Editing a nanobody against an Algoriphagus response regulator

The target is a response regulator receiver domain-containing protein from Algoriphagus.

Target sequence: MSESKKILVGEDSSIIINLTKNVLAFENYQMKAARNGKQVLEFLEKEPFDLILMDISMPVMDGVECTRLIRSHSNPAVSKLPIIAISGNIHNYTPEEFRRLGFDDFIQKPLDYDKVLATVKKILS

Starting nanobody, numbered sequentially rather than by an antibody scheme: QVQLQESGGGLVQPGGSLRLSCAASGSIFFITSAGWYRQAPGKQRELVAAIYDDDDPNYADSVKGRFTISRDNAKNTVYLQMNSLKPEDTAVYYCTARLGGSTDSYWGQGTQVTVSS

Modelled complex:
């Protein structure tokens, strides 16, 4: 069976969800969108994922707290998932601070979808 | 300087109602997504209700059927209608929102809701 990678996207905007879905489909990545942190955690309990794109600036999801909960999960298939932070204010963090918070990489908004794909491919390869 | 100001909290008897308001100021852009969190003494902050850019609402299980989130873009304000209030709803309620033109979110200072006989 050919493995299609599946990406969980934490994003509250319907427009960004749709754009991200279409861009990821060019690489045959499957996507599921969670619009708040509770949904992220619920989906991780229900099905496997290969990577998380986490908008840490969403008002209805504390993506930093959500990541902390993921990293403390007892199942390594969840706690070791690659997580890429998406933020409009990444200047408030050093790369060291992002790693300490549990993120594997980061992307600054506004999104450049070529960069999104390149970052995802790098981590999934 | 975007600011979110909550109002409408107070003391109410069990079974009563309150309407919380969260008004955004300091921006020419509308609220795109917003939510209400609450934090009771000794408890972690929890998301109570959210409303997204497409007016889709989401609720915590503990408040479904009792609370309604809505917004009025003309007033740049988000509301939380709280009916059938219970002592367990006692908390400080915080508004959070993202506005158009912003890549980040904002938080209010909180409003106290106390449900006691």

All structures and changes in binding described here are computed predictions, and none has been checked by measurement.

1. Problem: In the binder's CDR2, Tyr52 lies against target Asp12, Arg35 and Val60 and hydrogen-bonds to Asn36 and the Arg35 backbone. In CDR3, Thr103 contacts target Ser57 and Lys109, and Asp104 bonds to target Asn89. What do Y52L, T103S and D104N do together? Solution: The mutant is predicted to bind far worse than the start. It cannot be placed reliably on the target. Losing the tyrosine's ring and hydroxyl is a plausible cause, but the three edits cannot be separated.

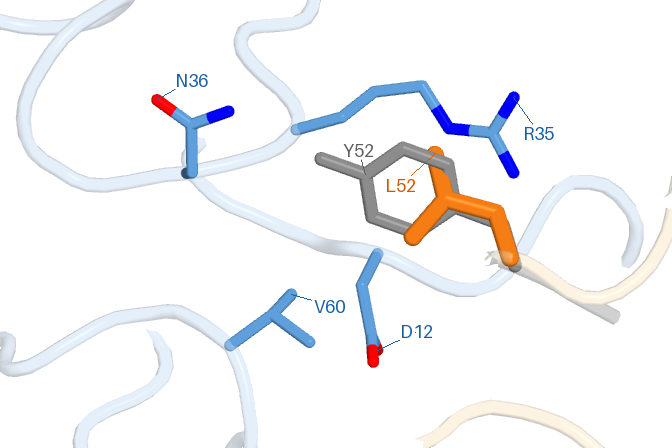
Y52L near target Asp12, Arg35, Asn36 and Val60, with the old side chain gray, the new one orange and target residues blue. The close-ups each come from a single predicted structure, whose polar contacts are dashed; the discussion ignores those that don't recur across predictions.

2. Problem: In CDR1, Ser33 hydrogen-bonds to target Asp12, while Ala34 only grazes target Val60. How do S33H and A34F fare? Solution: They score far below the start, and no dependable binding mode emerges. Two rings replace two small side chains, so crowding may be responsible.

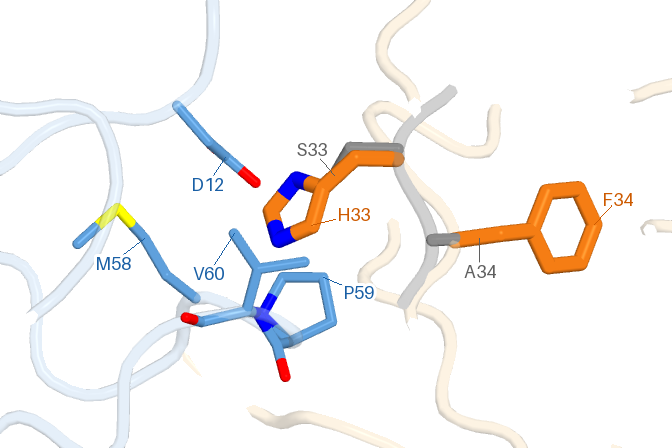
S33H and A34F overlaid on the earlier pose, with target Asp12, Met58, Pro59 and Val60.

3. Problem: Y52T alone puts a short, hydroxyl-bearing side chain where the binder's tyrosine meets target Asp12, Arg35, Asn36 and Val60. What follows? Solution: A large predicted loss, with the binder's position left uncertain. Threonine probably cannot cover the same surface or reach target Asn36.

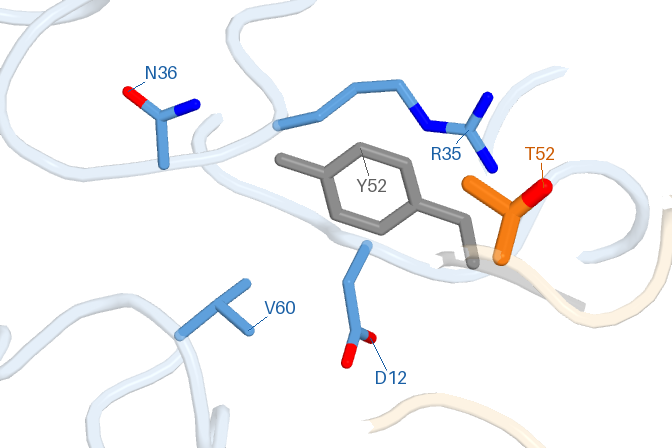
Y52T overlaid on the earlier pose, with target Asp12, Arg35, Asn36 and Val60.

4. Problem: Binder Tyr52 rests on both target Asp12 and Arg35, and Thr96 in CDR3 touches target Pro59 and bonds to its backbone. What comes of Y52R with T96V? Solution: The mutant is expected to be a much weaker binder, and it yields no trustworthy complex. Target Arg35 may repel the new arginine, and valine lacks threonine's hydroxyl; either could matter.

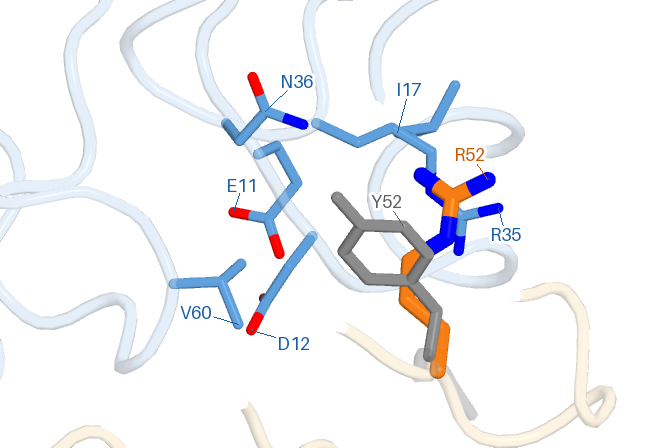
Y52R overlaid on the earlier pose, near target Glu11, Asp12, Arg35 and Asn36.

5. Problem: Binder Ser33 touches and hydrogen-bonds to target Asp12. What happens when S33T adds a methyl group? Solution: The mutant scores above the start and becomes the working design. Thr33 keeps the bond and also meets target Pro59 and Val60, suggesting that the methyl fills a small nonpolar gap. Elsewhere, binder Asp54 and Arg98 gain contact with target Ser14 and Met58, respectively. Framework Tyr37 loses its bonds to the target backbone, and binder Arg98 its salt bridge to target Glu11.

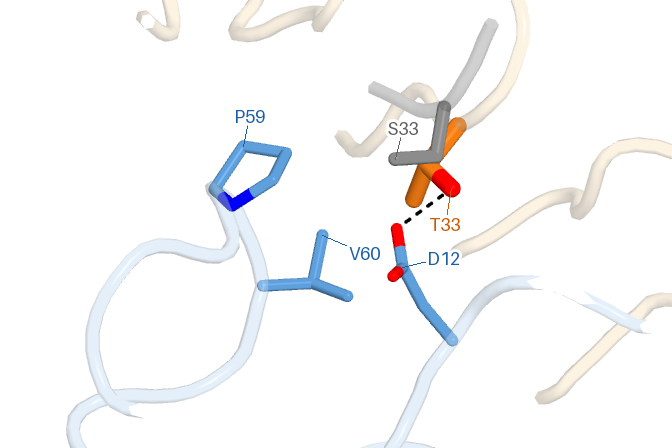
S33T beside target Asp12, Pro59 and Val60.

6. Problem: Asp54 and Asp56 in CDR2 both form salt bridges with target Arg35, while binder Thr103 now only brushes target Ser57 and Asn89. What is the effect of D54S, D56N and T103F? Solution: These edits are expected to reduce affinity sharply. The mutant has no clear placement. Removing two charges that complement target Arg35 may explain this, although the bulky phenylalanine could contribute.

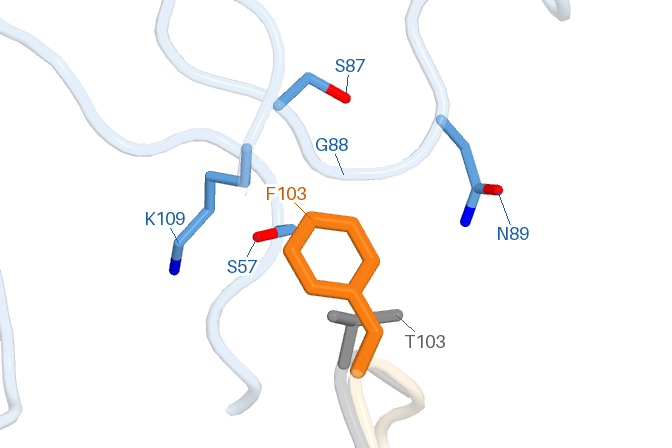
T103F overlaid on the earlier pose, near target Ser57, Gly88, Asn89 and Lys109.

7. Problem: Binder Thr96 sits against target Pro59. How does the long, positive side chain of T96R fare there? Solution: It scores about level with the working design and is not carried forward. Arg96 still touches target Pro59 and bonds to the Met58 backbone. Binder Thr103 regains a backbone bond to target Ser57, while binder Arg98 loses its packing against target Met58, so gains and losses may cancel.

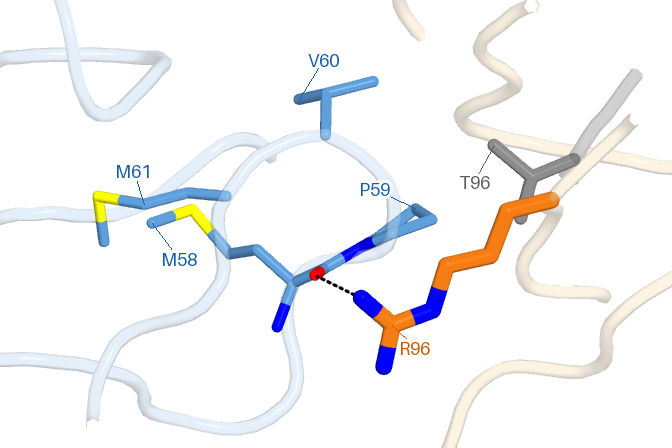
T96R beside target Met58, Pro59, Val60 and Met61.

8. Problem: Arg98 in CDR3 forms a salt bridge with target Asp12, bonds to the Ser57 backbone and lies along Met58 and Pro59, close to the target's like-charged Lys109. Binder Ala34 skims target Val60. What do A34R and R98W bring? Solution: Predicted binding is far worse, with no convincing docked structure. Tryptophan cannot supply the salt bridge, and arginine may not fit at position 34, but neither effect is isolated.

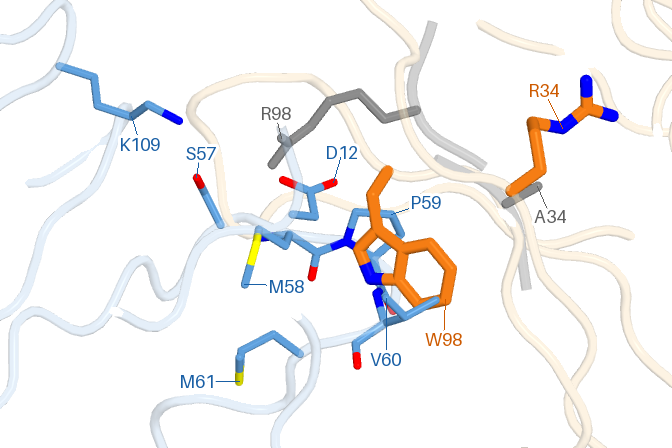
R98W and A34R overlaid on the earlier pose, near target Asp12, Ser57, Pro59, Val60 and Lys109.

9. Problem: Binder Ala34 lies just within reach of target Val60, Tyr52 bonds to target Asn36 and Arg35, and Asp54 contacts target Ser14 and Arg35. Where do A34S, Y52F and D54P lead? Solution: The mutant scores far below the working design, and its contacts cannot be assigned reliably. Phenylalanine drops a hydroxyl, while proline removes a charge and restricts the loop. Either might be costly, as might the serine.

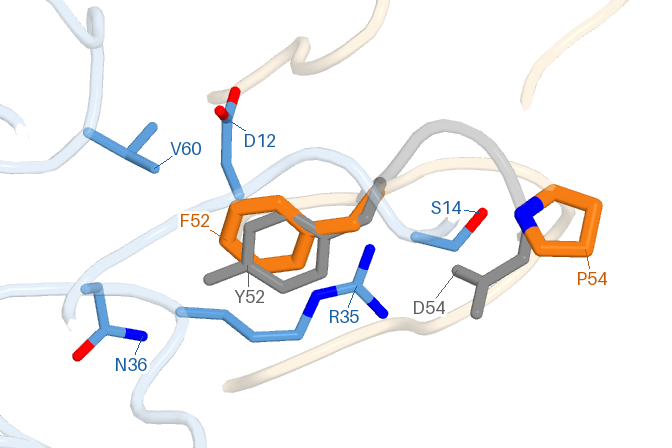
Y52F and D54P overlaid on the earlier pose, near target Asp12, Ser14, Arg35 and Asn36.

10. Problem: Binder Asp54 pairs with target Arg35 and touches Ser14, whereas binder Thr103 and Asp104 make only glancing contact around target Asn89. What results from D54Y, T103P and D104N? Solution: A much weaker binder is expected, with its orientation unresolved. Possible causes include the lost charge at position 54 and a CDR3 reshaped by proline.

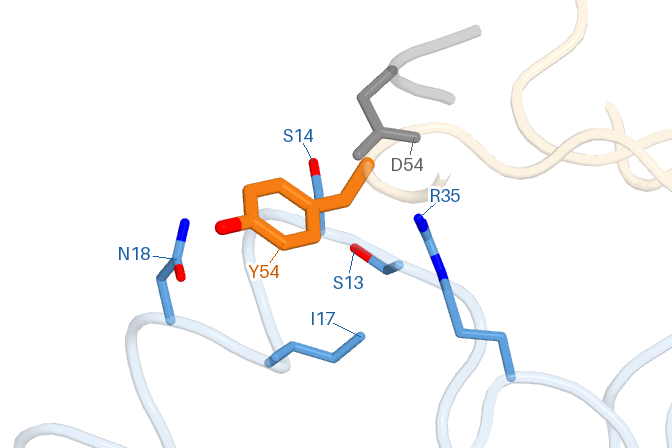
D54Y overlaid on the earlier pose, near target Ser13, Ser14, Ile17, Asn18 and Arg35.

11. Problem: Asn58 in CDR2 hydrogen-bonds to target Asn36, Asp54 pairs with target Arg35, and binder Ala34 grazes target Val60. How do A34S, D54E and N58L compare? Solution: The predicted loss is large, and no credible arrangement of the complex appears. Keeping a negative charge at position 54 is therefore not enough here. Glutamate's extra length, leucine's inability to replace the hydrogen bond, or the serine could each be involved.

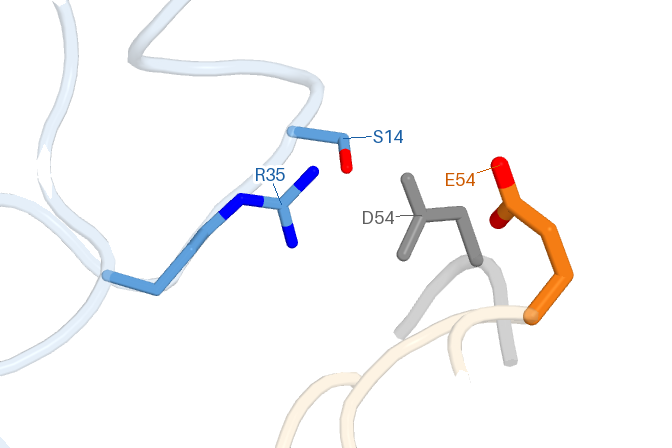
D54E beside target Ser14 and Arg35.

12. Problem: Binder Arg98 pairs with target Asp12 near the target's Lys109, and binder Thr103 lightly touches target Ser57 and Asn89. What do R98K and T103D do? Solution: The pair is expected to enhance affinity and joins S33T in the working design. Lys98 keeps the links to target Asp12 and the Ser57 backbone. Asp103 forms a salt bridge with target Lys109 and bonds to Ser57 and the Gly88 backbone, which may outweigh its closeness to the target's negative Asp55. Binder Ala50 and Tyr52 also shift their packing from target Val60 to Pro59, and binder Tyr37 regains its bond to the Val60 backbone. Neither edit can be credited alone.

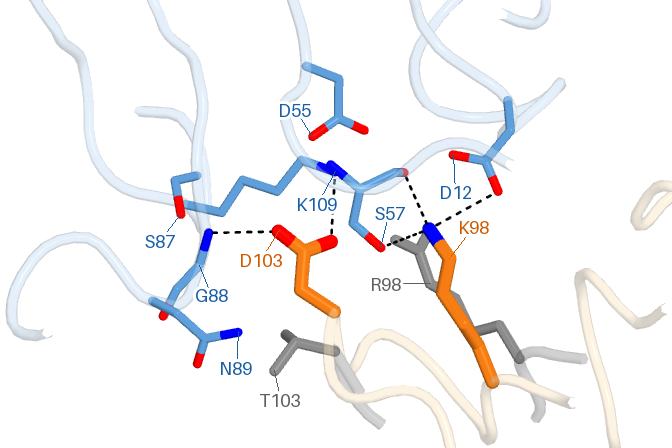
R98K and T103D among target Asp12, Asp55, Ser57, Gly88 and Lys109.

13. Problem: Ala50 in CDR2 rests on target Pro59, and Ser105 in CDR3 scarcely reaches target Ser57. What follows from the more hydrophobic A50L and S105V? Solution: Predicted binding is essentially unchanged, so the working design stays. Leu50 still meets target Pro59, and Val105 makes no lasting contact. Binder Lys98 gains packing while Leu47, Tyr52 and Asp103 each lose some, so the added bulk seems merely to rearrange the interface.

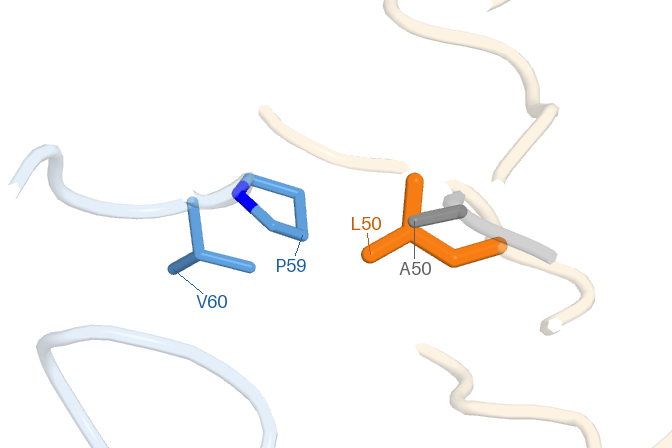
A50L beside target Pro59 and Val60.

14. Problem: Binder Thr33 hydrogen-bonds to target Asp12 and touches Pro59. How does T33L, larger and nonpolar, fare? Solution: It scores far below the working design. Leu33 keeps the contact with target Pro59 but cannot bond to Asp12. Binder Phe30 and Thr32 now touch target Ile15 and Ser13, while binder Tyr37 and Asp104 lose hydrogen bonds. Taken with the serine, threonine and histidine mutants, this suggests that position 33 needs a small side chain with a hydroxyl.

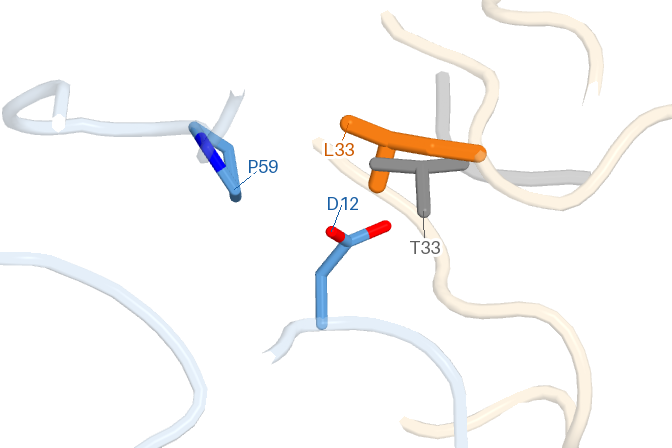
T33L beside target Asp12 and Pro59.

15. Problem: Binder Asp56 pairs with target Arg35, binder Thr96 now has no stable partner, and binder Ser105 brushes target Ser57. What comes of D56E, T96R and S105V? Solution: The mutant is predicted to bind better and becomes the working design. Glu56 keeps the salt bridge, Arg96 bonds to the backbone of target Met58, and Val105 remains marginal. The new bond may help, but T96R alone made no clear difference in an earlier design, so the gain may depend on the accompanying edits or on Lys98 and Asp103.

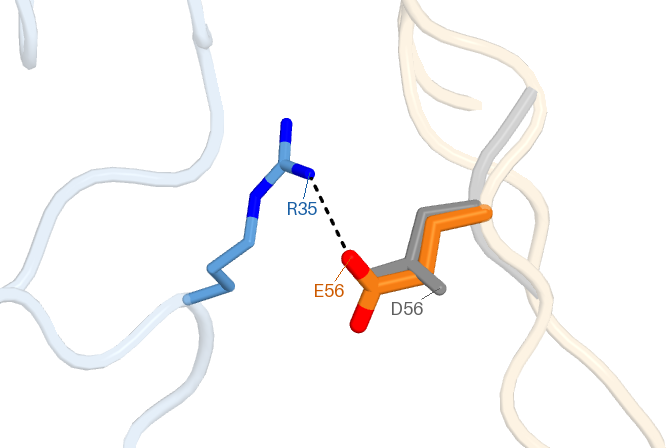
D56E beside target Arg35.

Mutant 15 is the best design overall, carrying S33T, D56E, T96R, R98K, T103D and S105V. It is predicted to bind far better than the start, although its modelled interface is only moderately confident.

Final sequence: QVQLQESGGGLVQPGGSLRLSCAASGSIFFITTAGWYRQAPGKQRELVAAIYDDDEPNYADSVKGRFTISRDNAKNTVYLQMNSLKPEDTAVYYCRAKLGGSDDVYWGQGTQVTVSS

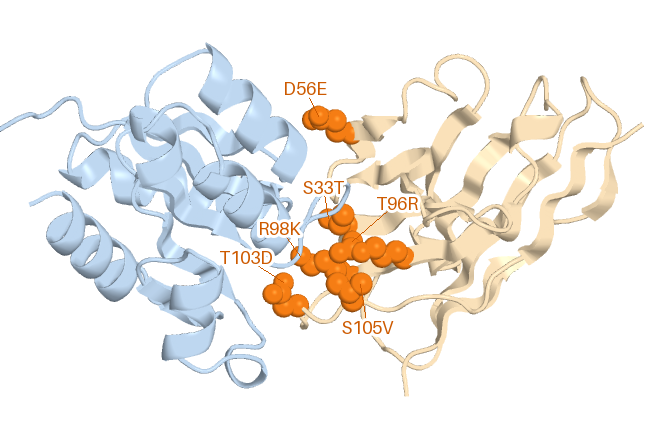
The final complex, with the target pale blue, the binder pale orange and side chains that differ from the start as orange spheres.

The predictions favor a binder that engages the target's charged loop residues while packing around its Pro59 and Val60. In CDR1, that means threonine at 33, which offers target Asp12 a hydroxyl and Pro59 a small nonpolar surface. In CDR2, it means tyrosine at 52 and acidic side chains at 53, 54 and 56 around target Arg35. In CDR3, the favored pairing is lysine at 98, facing target Asp12 and Asp55, with aspartate at 103, facing target Lys109. Arginine at binder position 96 can reach the target backbone, while positions 50 and 105 appear tolerant of the nonpolar edits tried.

The predictions most clearly disfavor shrinking binder Tyr52 to threonine or trading Thr33 for leucine. Other replacements of binder Tyr52, changes to Ala34 or Asp54, and removal of the positive charge at 98 also look risky, though that evidence comes only from mutants with several edits.